Designing a minibinder against a Bacteroidales helix-turn-helix protein

The target is a helix-turn-helix domain-containing protein from Bacteroidales, and the sequence used may be just one domain of it. Its binding site is a mostly polar surface made of helices and the loops beside them.

Target sequence: MNIKKVIKEKGWTLERLAAEMTNKHGGKGITQPTVSQIINGNPSLDKLKEIANIIGISVSELLQDTTDNNTITCPNCGAKLEIKKVE

Starting binder, 90 residues: SNLYELEYNVPYNPKKIGKIYTVLKEELTKFLKEKFGDKLKSPITIKIEPDNDPNFLEIDAFQYLDDDDEDDIDEVYKFGKEILKRILND

The site includes target Lys4, Lys8, Leu14 and Glu15, and a stretch from Thr31 to Asn40. The binder meets it with its first strand, acidic side chains on and near its third strand, and its second helix. All structures and binding changes here are computed, with nothing measured in a lab. Every swap is in the binder, and each mutant is compared with the parent sequence, the best design up to that point.

Mutant 1. Glu7Gly comes out far behind in the prediction. In the first strand, Glu7 forms salt bridges with target Lys4 and Lys8, rests against Leu14, and hydrogen-bonds to the Leu14 backbone and, through its own backbone, to Gln32. The mutant cannot be placed reliably, probably because glycine removes every side-chain contact and loosens the strand.

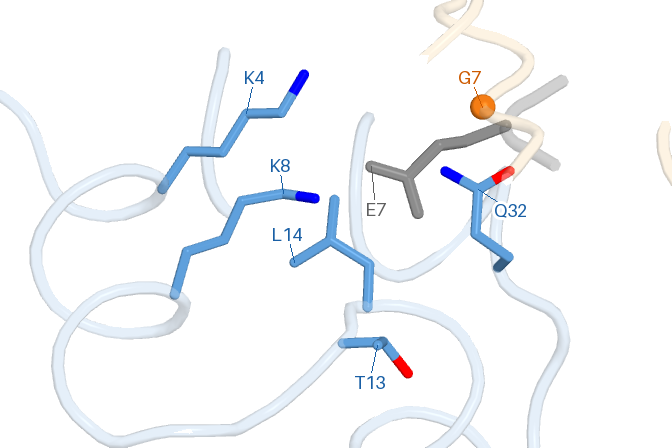
Glu7Gly near target Lys4, Lys8, Leu14 and Gln32, with the old side chain gray, the new one orange and target residues blue, as in all close-ups. Each close-up shows one of several predicted models, with close polar atoms joined by dashes; only those that persist from model to model count as bonds in the text.

Mutant 2. Glu5Asn falls behind the parent sequence. Glu5, also in the first strand, pairs with target Lys4 and hydrogen-bonds to Ser36, Asn40 and, by its backbone, Gln32. Asparagine is shorter and neutral, so the salt bridge is impossible, which may explain why no dependable binding mode emerges.

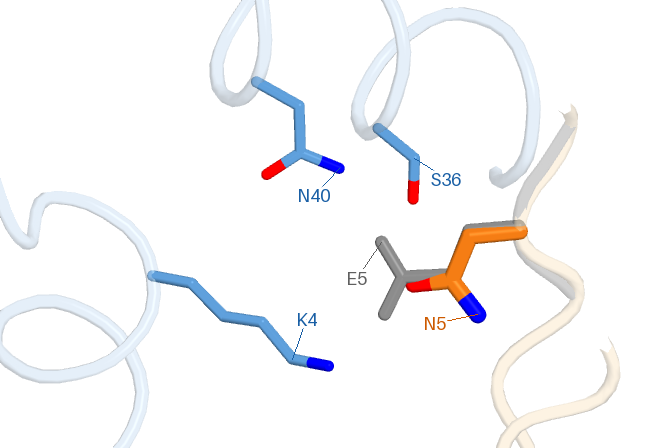
Glu5Asn laid onto the earlier design's pose, with target Lys4, Ser36 and Asn40.

Mutant 3. Glu7Phe with Ile73Val lands far behind. Phenylalanine cannot make the polar side-chain bonds of Glu7, and valine shortens a second-helix residue that touches target Pro33. The model finds no convincing complex, and either swap could be responsible.

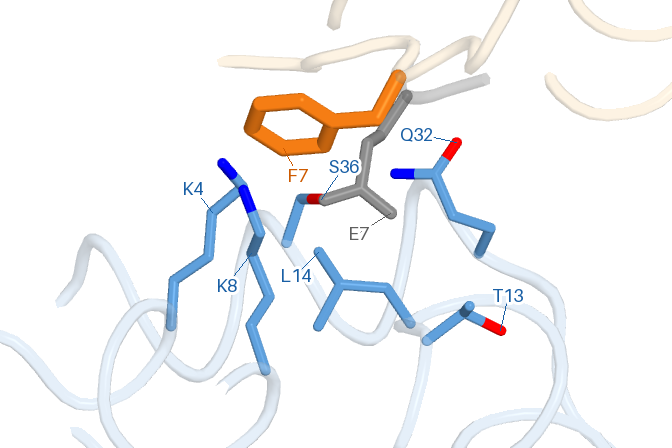
Glu7Phe among target Lys4, Lys8, Leu14 and Gln32.

Mutant 4. With Glu7Tyr and Asn9Arg, the prediction drops far behind. Asn9, further along the first strand, hydrogen-bonds to target Lys8 and touches Thr13. Removing an acid and adding a base beside the target's lysines plausibly causes repulsion, and the ring may fit poorly, but the mutant's placement is too uncertain to tell.

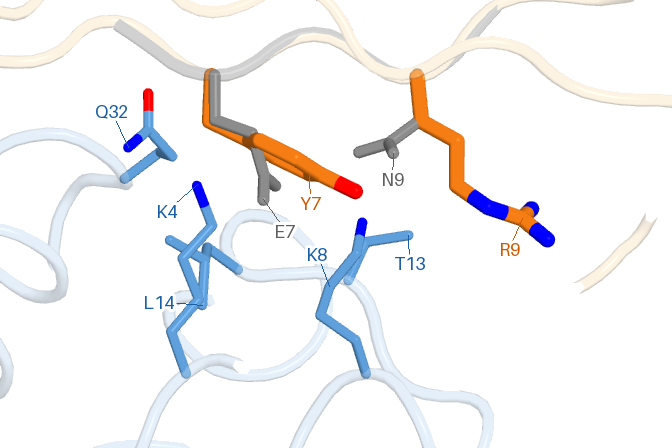
Glu7Tyr and Asn9Arg laid onto the earlier design's pose, near target Lys4, Lys8, Thr13 and Leu14.

Mutant 5. Leu3Ile plus Tyr77Ala comes out far behind. Leu3 makes a backbone hydrogen bond to target Gln37, while Tyr77 in the second helix lies against Glu15, Gln32 and Pro33. No reliable pose remains. Losing the broad ring is a likely cause, though this pair does not isolate it.

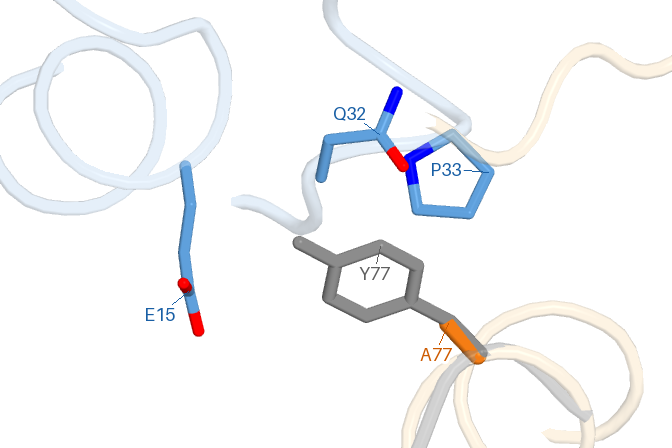
Tyr77Ala laid onto the earlier design's pose, with target Glu15, Gln32 and Pro33.

Mutant 6. Lys81Glu puts the design behind. Lys81, on the second helix, forms a salt bridge with target Glu15. The swap would set two acids face to face, a likely reason the docking becomes uncertain.

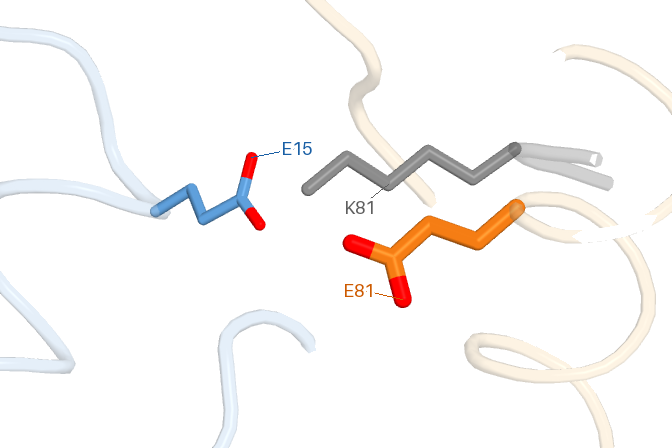
Lys81Glu and target Glu15.

Mutant 7. Glu5Asp with Glu7Gln comes out ahead in the prediction and becomes the parent sequence. Asp5 keeps the salt bridge to target Lys4 and bonds through its backbone to Gln32 and Ser36, though no longer to Asn40. Gln7 gives up both salt bridges but retains the Leu14 and Gln32 contacts. The strand seems to settle differently: binder Asn2, Leu3 and Tyr4 now touch target Gln37, Asn40 and Pro33, respectively. Meanwhile Leu3 loses its bond to Gln37, and binder Asn9 and Asp51 lose theirs to Lys8. Neither swap can take the credit alone, but position 7 evidently need not be charged.

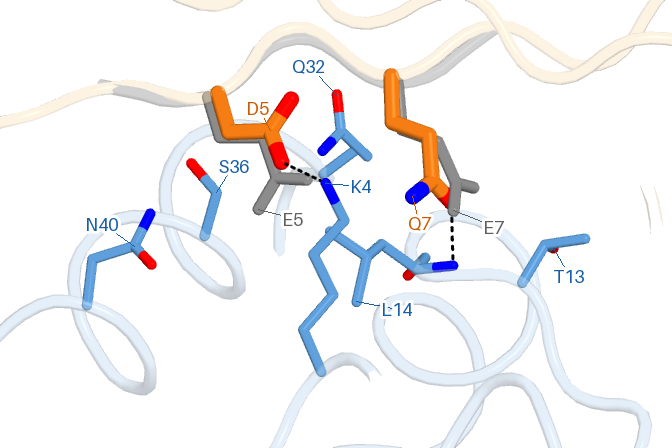
Glu5Asp and Glu7Gln, with the old binder laid onto the new pose, near target Lys4, Leu14, Gln32, Ser36 and Asn40.

Mutant 8. Leu3Met comes out about level and is not kept. Both side chains lie against target Asn40, suggesting that either nonpolar chain serves here.

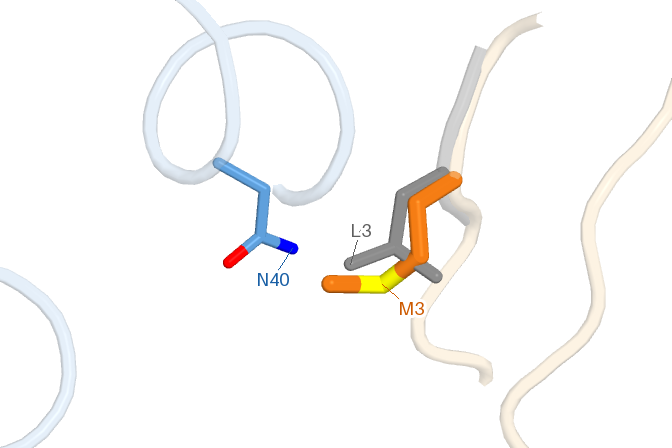
Leu3Met beside target Asn40.

Mutant 9. Glu49Lys and Asp74Gly together fall far behind. In the current parent sequence, Glu49 on the second strand pairs with target Lys8, and Asp74 touches Thr31. Lysine could repel Lys8 and glycine could weaken the second helix, but without a trustworthy structure the cause stays open.

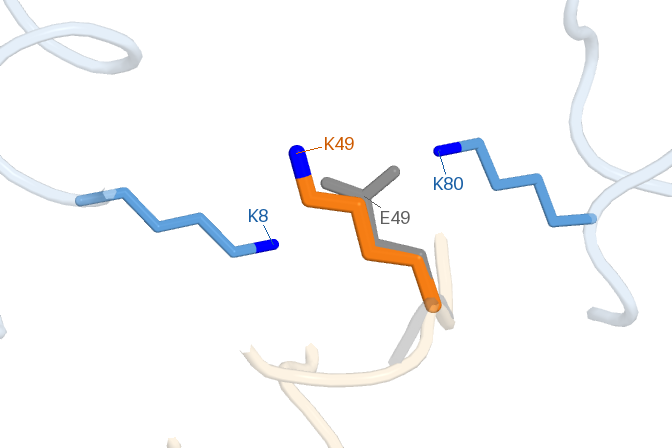
Glu49Lys laid onto the earlier design's pose, with target Lys8 and Lys80.

Mutant 10. The prediction puts Lys47His with Asp60Lys far behind. Lys47, on the second strand, has no consistent target contact, whereas Asp60 on the third forms a salt bridge with target Lys4. The charge reversal is therefore the likelier reason that the complex is no longer well defined.

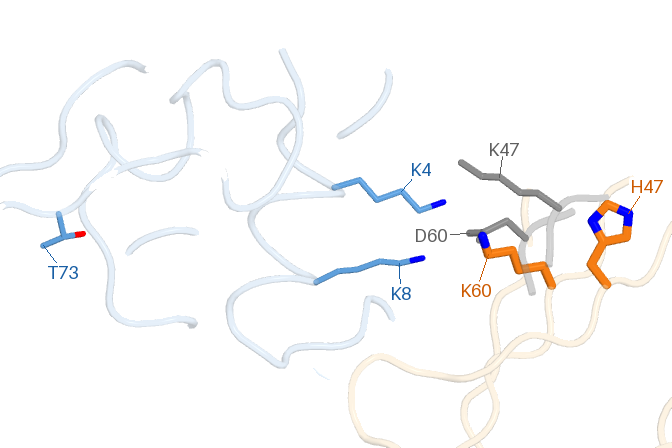
Asp60Lys and Lys47His, with target Lys4, Lys8 and Thr73.

Mutant 11. Leu6Phe moves ahead and is carried forward. This first-strand position contacts target Pro33 both before and after. Aromatic rings often stack well on proline, so a closer fit is a reasonable inference, although no new partner appears.

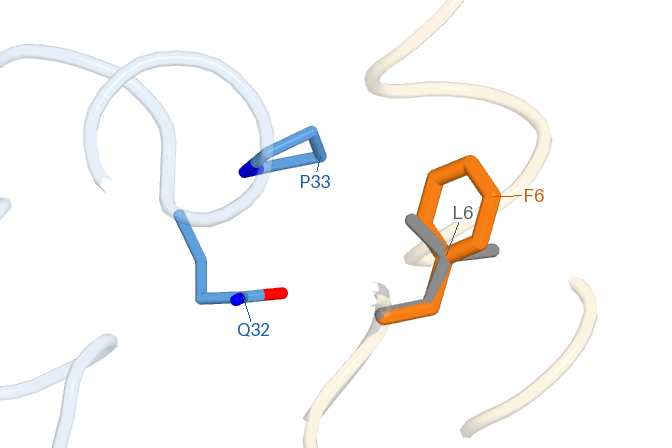
Leu6Phe beside target Gln32 and Pro33.

Mutant 12. Gln7Ile with Glu49Gln finishes far behind. Ile7 keeps the backbone bond to target Gln32 and leans on that residue, but loses both contacts with Leu14. Gln49 only grazes Lys8, where the acid made a salt bridge. Binder residues 2 to 4 also lose the packing gained in mutant 7, while Leu3 bonds to Gln37 again. Both swaps remove polar interactions, so both may contribute.

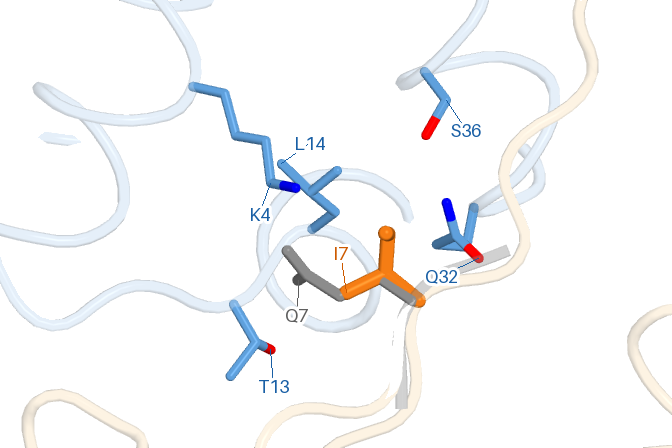
Gln7Ile among target Lys4, Leu14, Gln32 and Ser36.

Mutant 13. Asn2Ser comes out ahead, giving a new parent sequence. At the start of the first strand, serine keeps the contact with target Gln37 and adds a hydrogen bond, and binder Tyr4 gains one to Gln37 too. These apparently outweigh a lost bond from binder Glu70 to the target's Thr31 backbone.

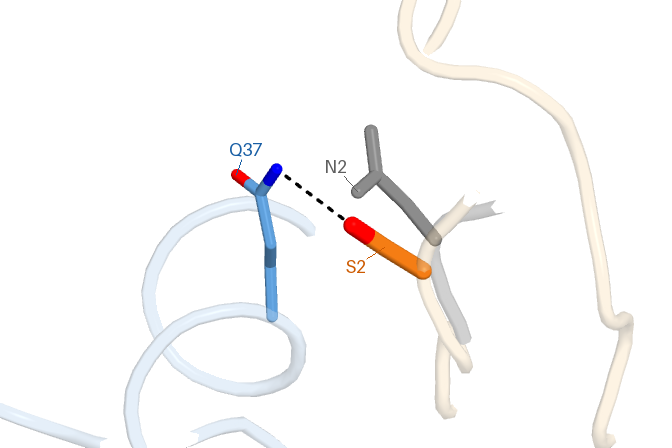
Asn2Ser beside target Gln37.

Mutant 14. Asn52His with Phe62Tyr pulls ahead, and both swaps are kept. In its loop, His52 preserves a hydrogen bond to the target's Lys8 backbone and adds packing against Gly11. On the third strand, Phe62 hardly reaches target Lys4, but the tyrosine hydrogen-bonds to it, presumably through its hydroxyl. Either gain could offset the packing lost by binder Glu70 on Thr34 and Tyr77 on Glu15.

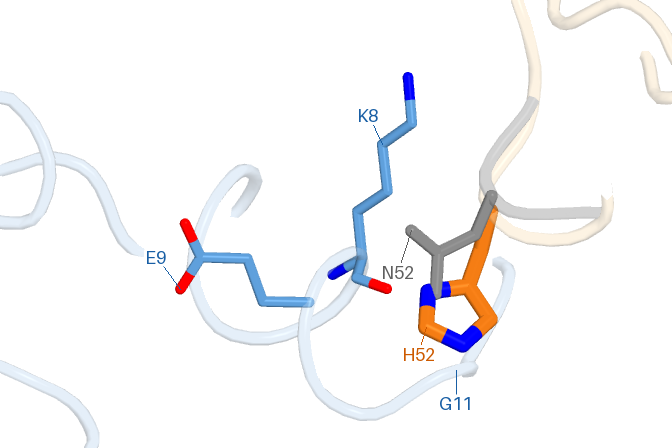
Asn52His near target Lys8, Glu9 and Gly11.

Mutant 15. Tyr77Val leaves the design far behind. The tyrosine covers target Gln32 and Pro33, and with valine no credible pose is found. Valine is much smaller and less suited to a helix. Together with mutant 5, this single swap suggests that the position needs a large side chain.

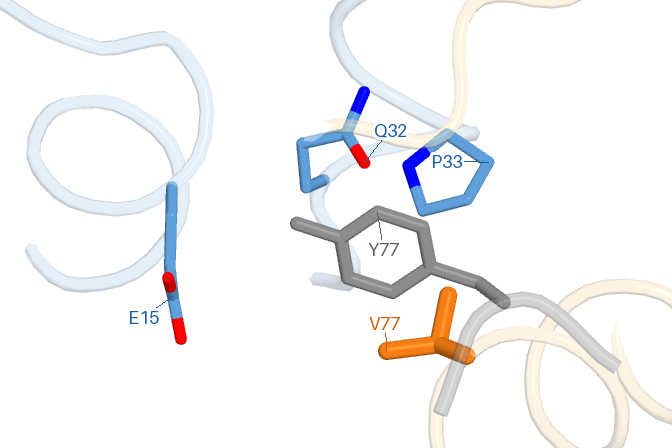
Tyr77Val with target Glu15, Gln32 and Pro33.

Mutant 16. Gln7Asn and Asp67His come out far behind. Asn7 still contacts target Leu14 and Gln32, but hydrogen-bonds to Lys8 instead of the Leu14 backbone, perhaps because it is too short. In a binder loop, His67 loses the aspartate's bond to Gln37. Binder Asn9 and His52 gain contacts around Lys8 and Glu9, while Leu3 leaves Asn40 and Tyr4 leaves Pro33. The gains seem not to compensate, and neither swap is isolated.

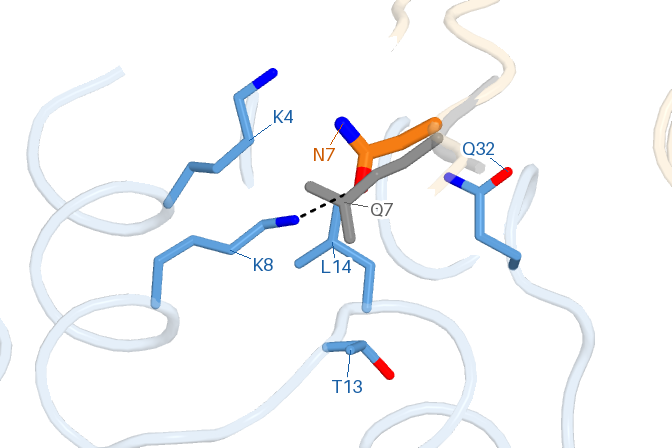
Gln7Asn among target Lys4, Lys8, Leu14 and Gln32.

Mutant 17. Ile73Asp ends up behind in the prediction. Aspartate still touches target Pro33, but a charged group probably suits that nonpolar ring less well. Binder Glu70 regains its bond to the Thr31 backbone, while the bonds from Leu3 to target Asn40 and from Asp67 to target Gln37 disappear.

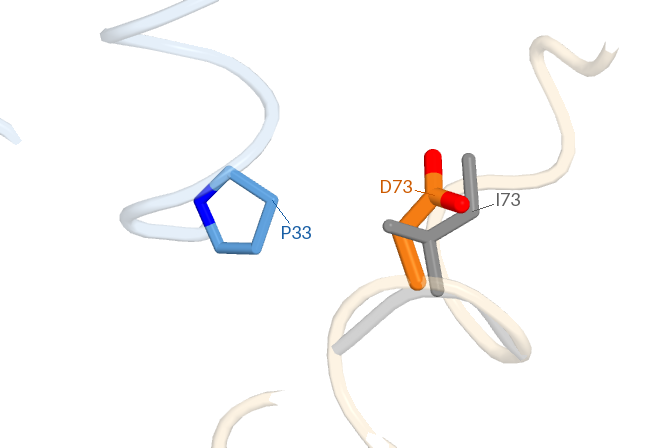
Ile73Asp beside target Pro33.

The best design is mutant 14, which carries Asn2Ser, Glu5Asp, Leu6Phe, Glu7Gln, Asn52His and Phe62Tyr. It comes out far ahead of the start in predicted binding, with a confidently modelled interface.

Final sequence: SSLYDFQYNVPYNPKKIGKIYTVLKEELTKFLKEKFGDKLKSPITIKIEPDHDPNFLEIDAYQYLDDDDEDDIDEVYKFGKEILKRILND

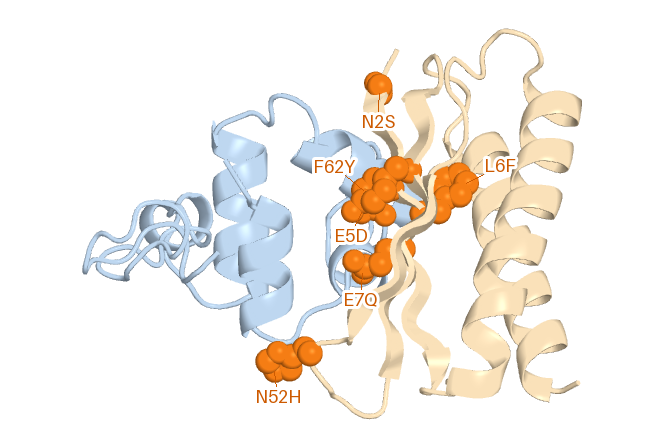
The final complex, with the target pale blue, the binder pale orange and side chains that differ from the start as orange spheres.

For this target, the predictions favor a first strand that makes backbone hydrogen bonds to Gln32, Ser36 and Asn40. Along it, they prefer serine at binder position 2 beside target Gln37, an acid at 5 facing Lys4, and glutamine at 7, long and polar enough to bond to the Leu14 backbone. Position 3 accepts leucine or methionine. Around target Pro33 they favor bulky, largely nonpolar side chains: binder Phe6, Ile73 and Tyr77. The favored charges are complementary, with binder Glu58 and Asp60 near the target's lysines and Lys81 opposite Glu15. His52 and Tyr62, tested only together, add contacts in the same lysine region.

The predictions argue against shrinking Tyr77, placing an acid at 73 or 81, and putting asparagine at 5 or glycine at 7. On the weaker evidence of paired swaps, they also discourage aromatic, branched or shorter side chains at 7, and positive charges facing target Lys4 and Lys8.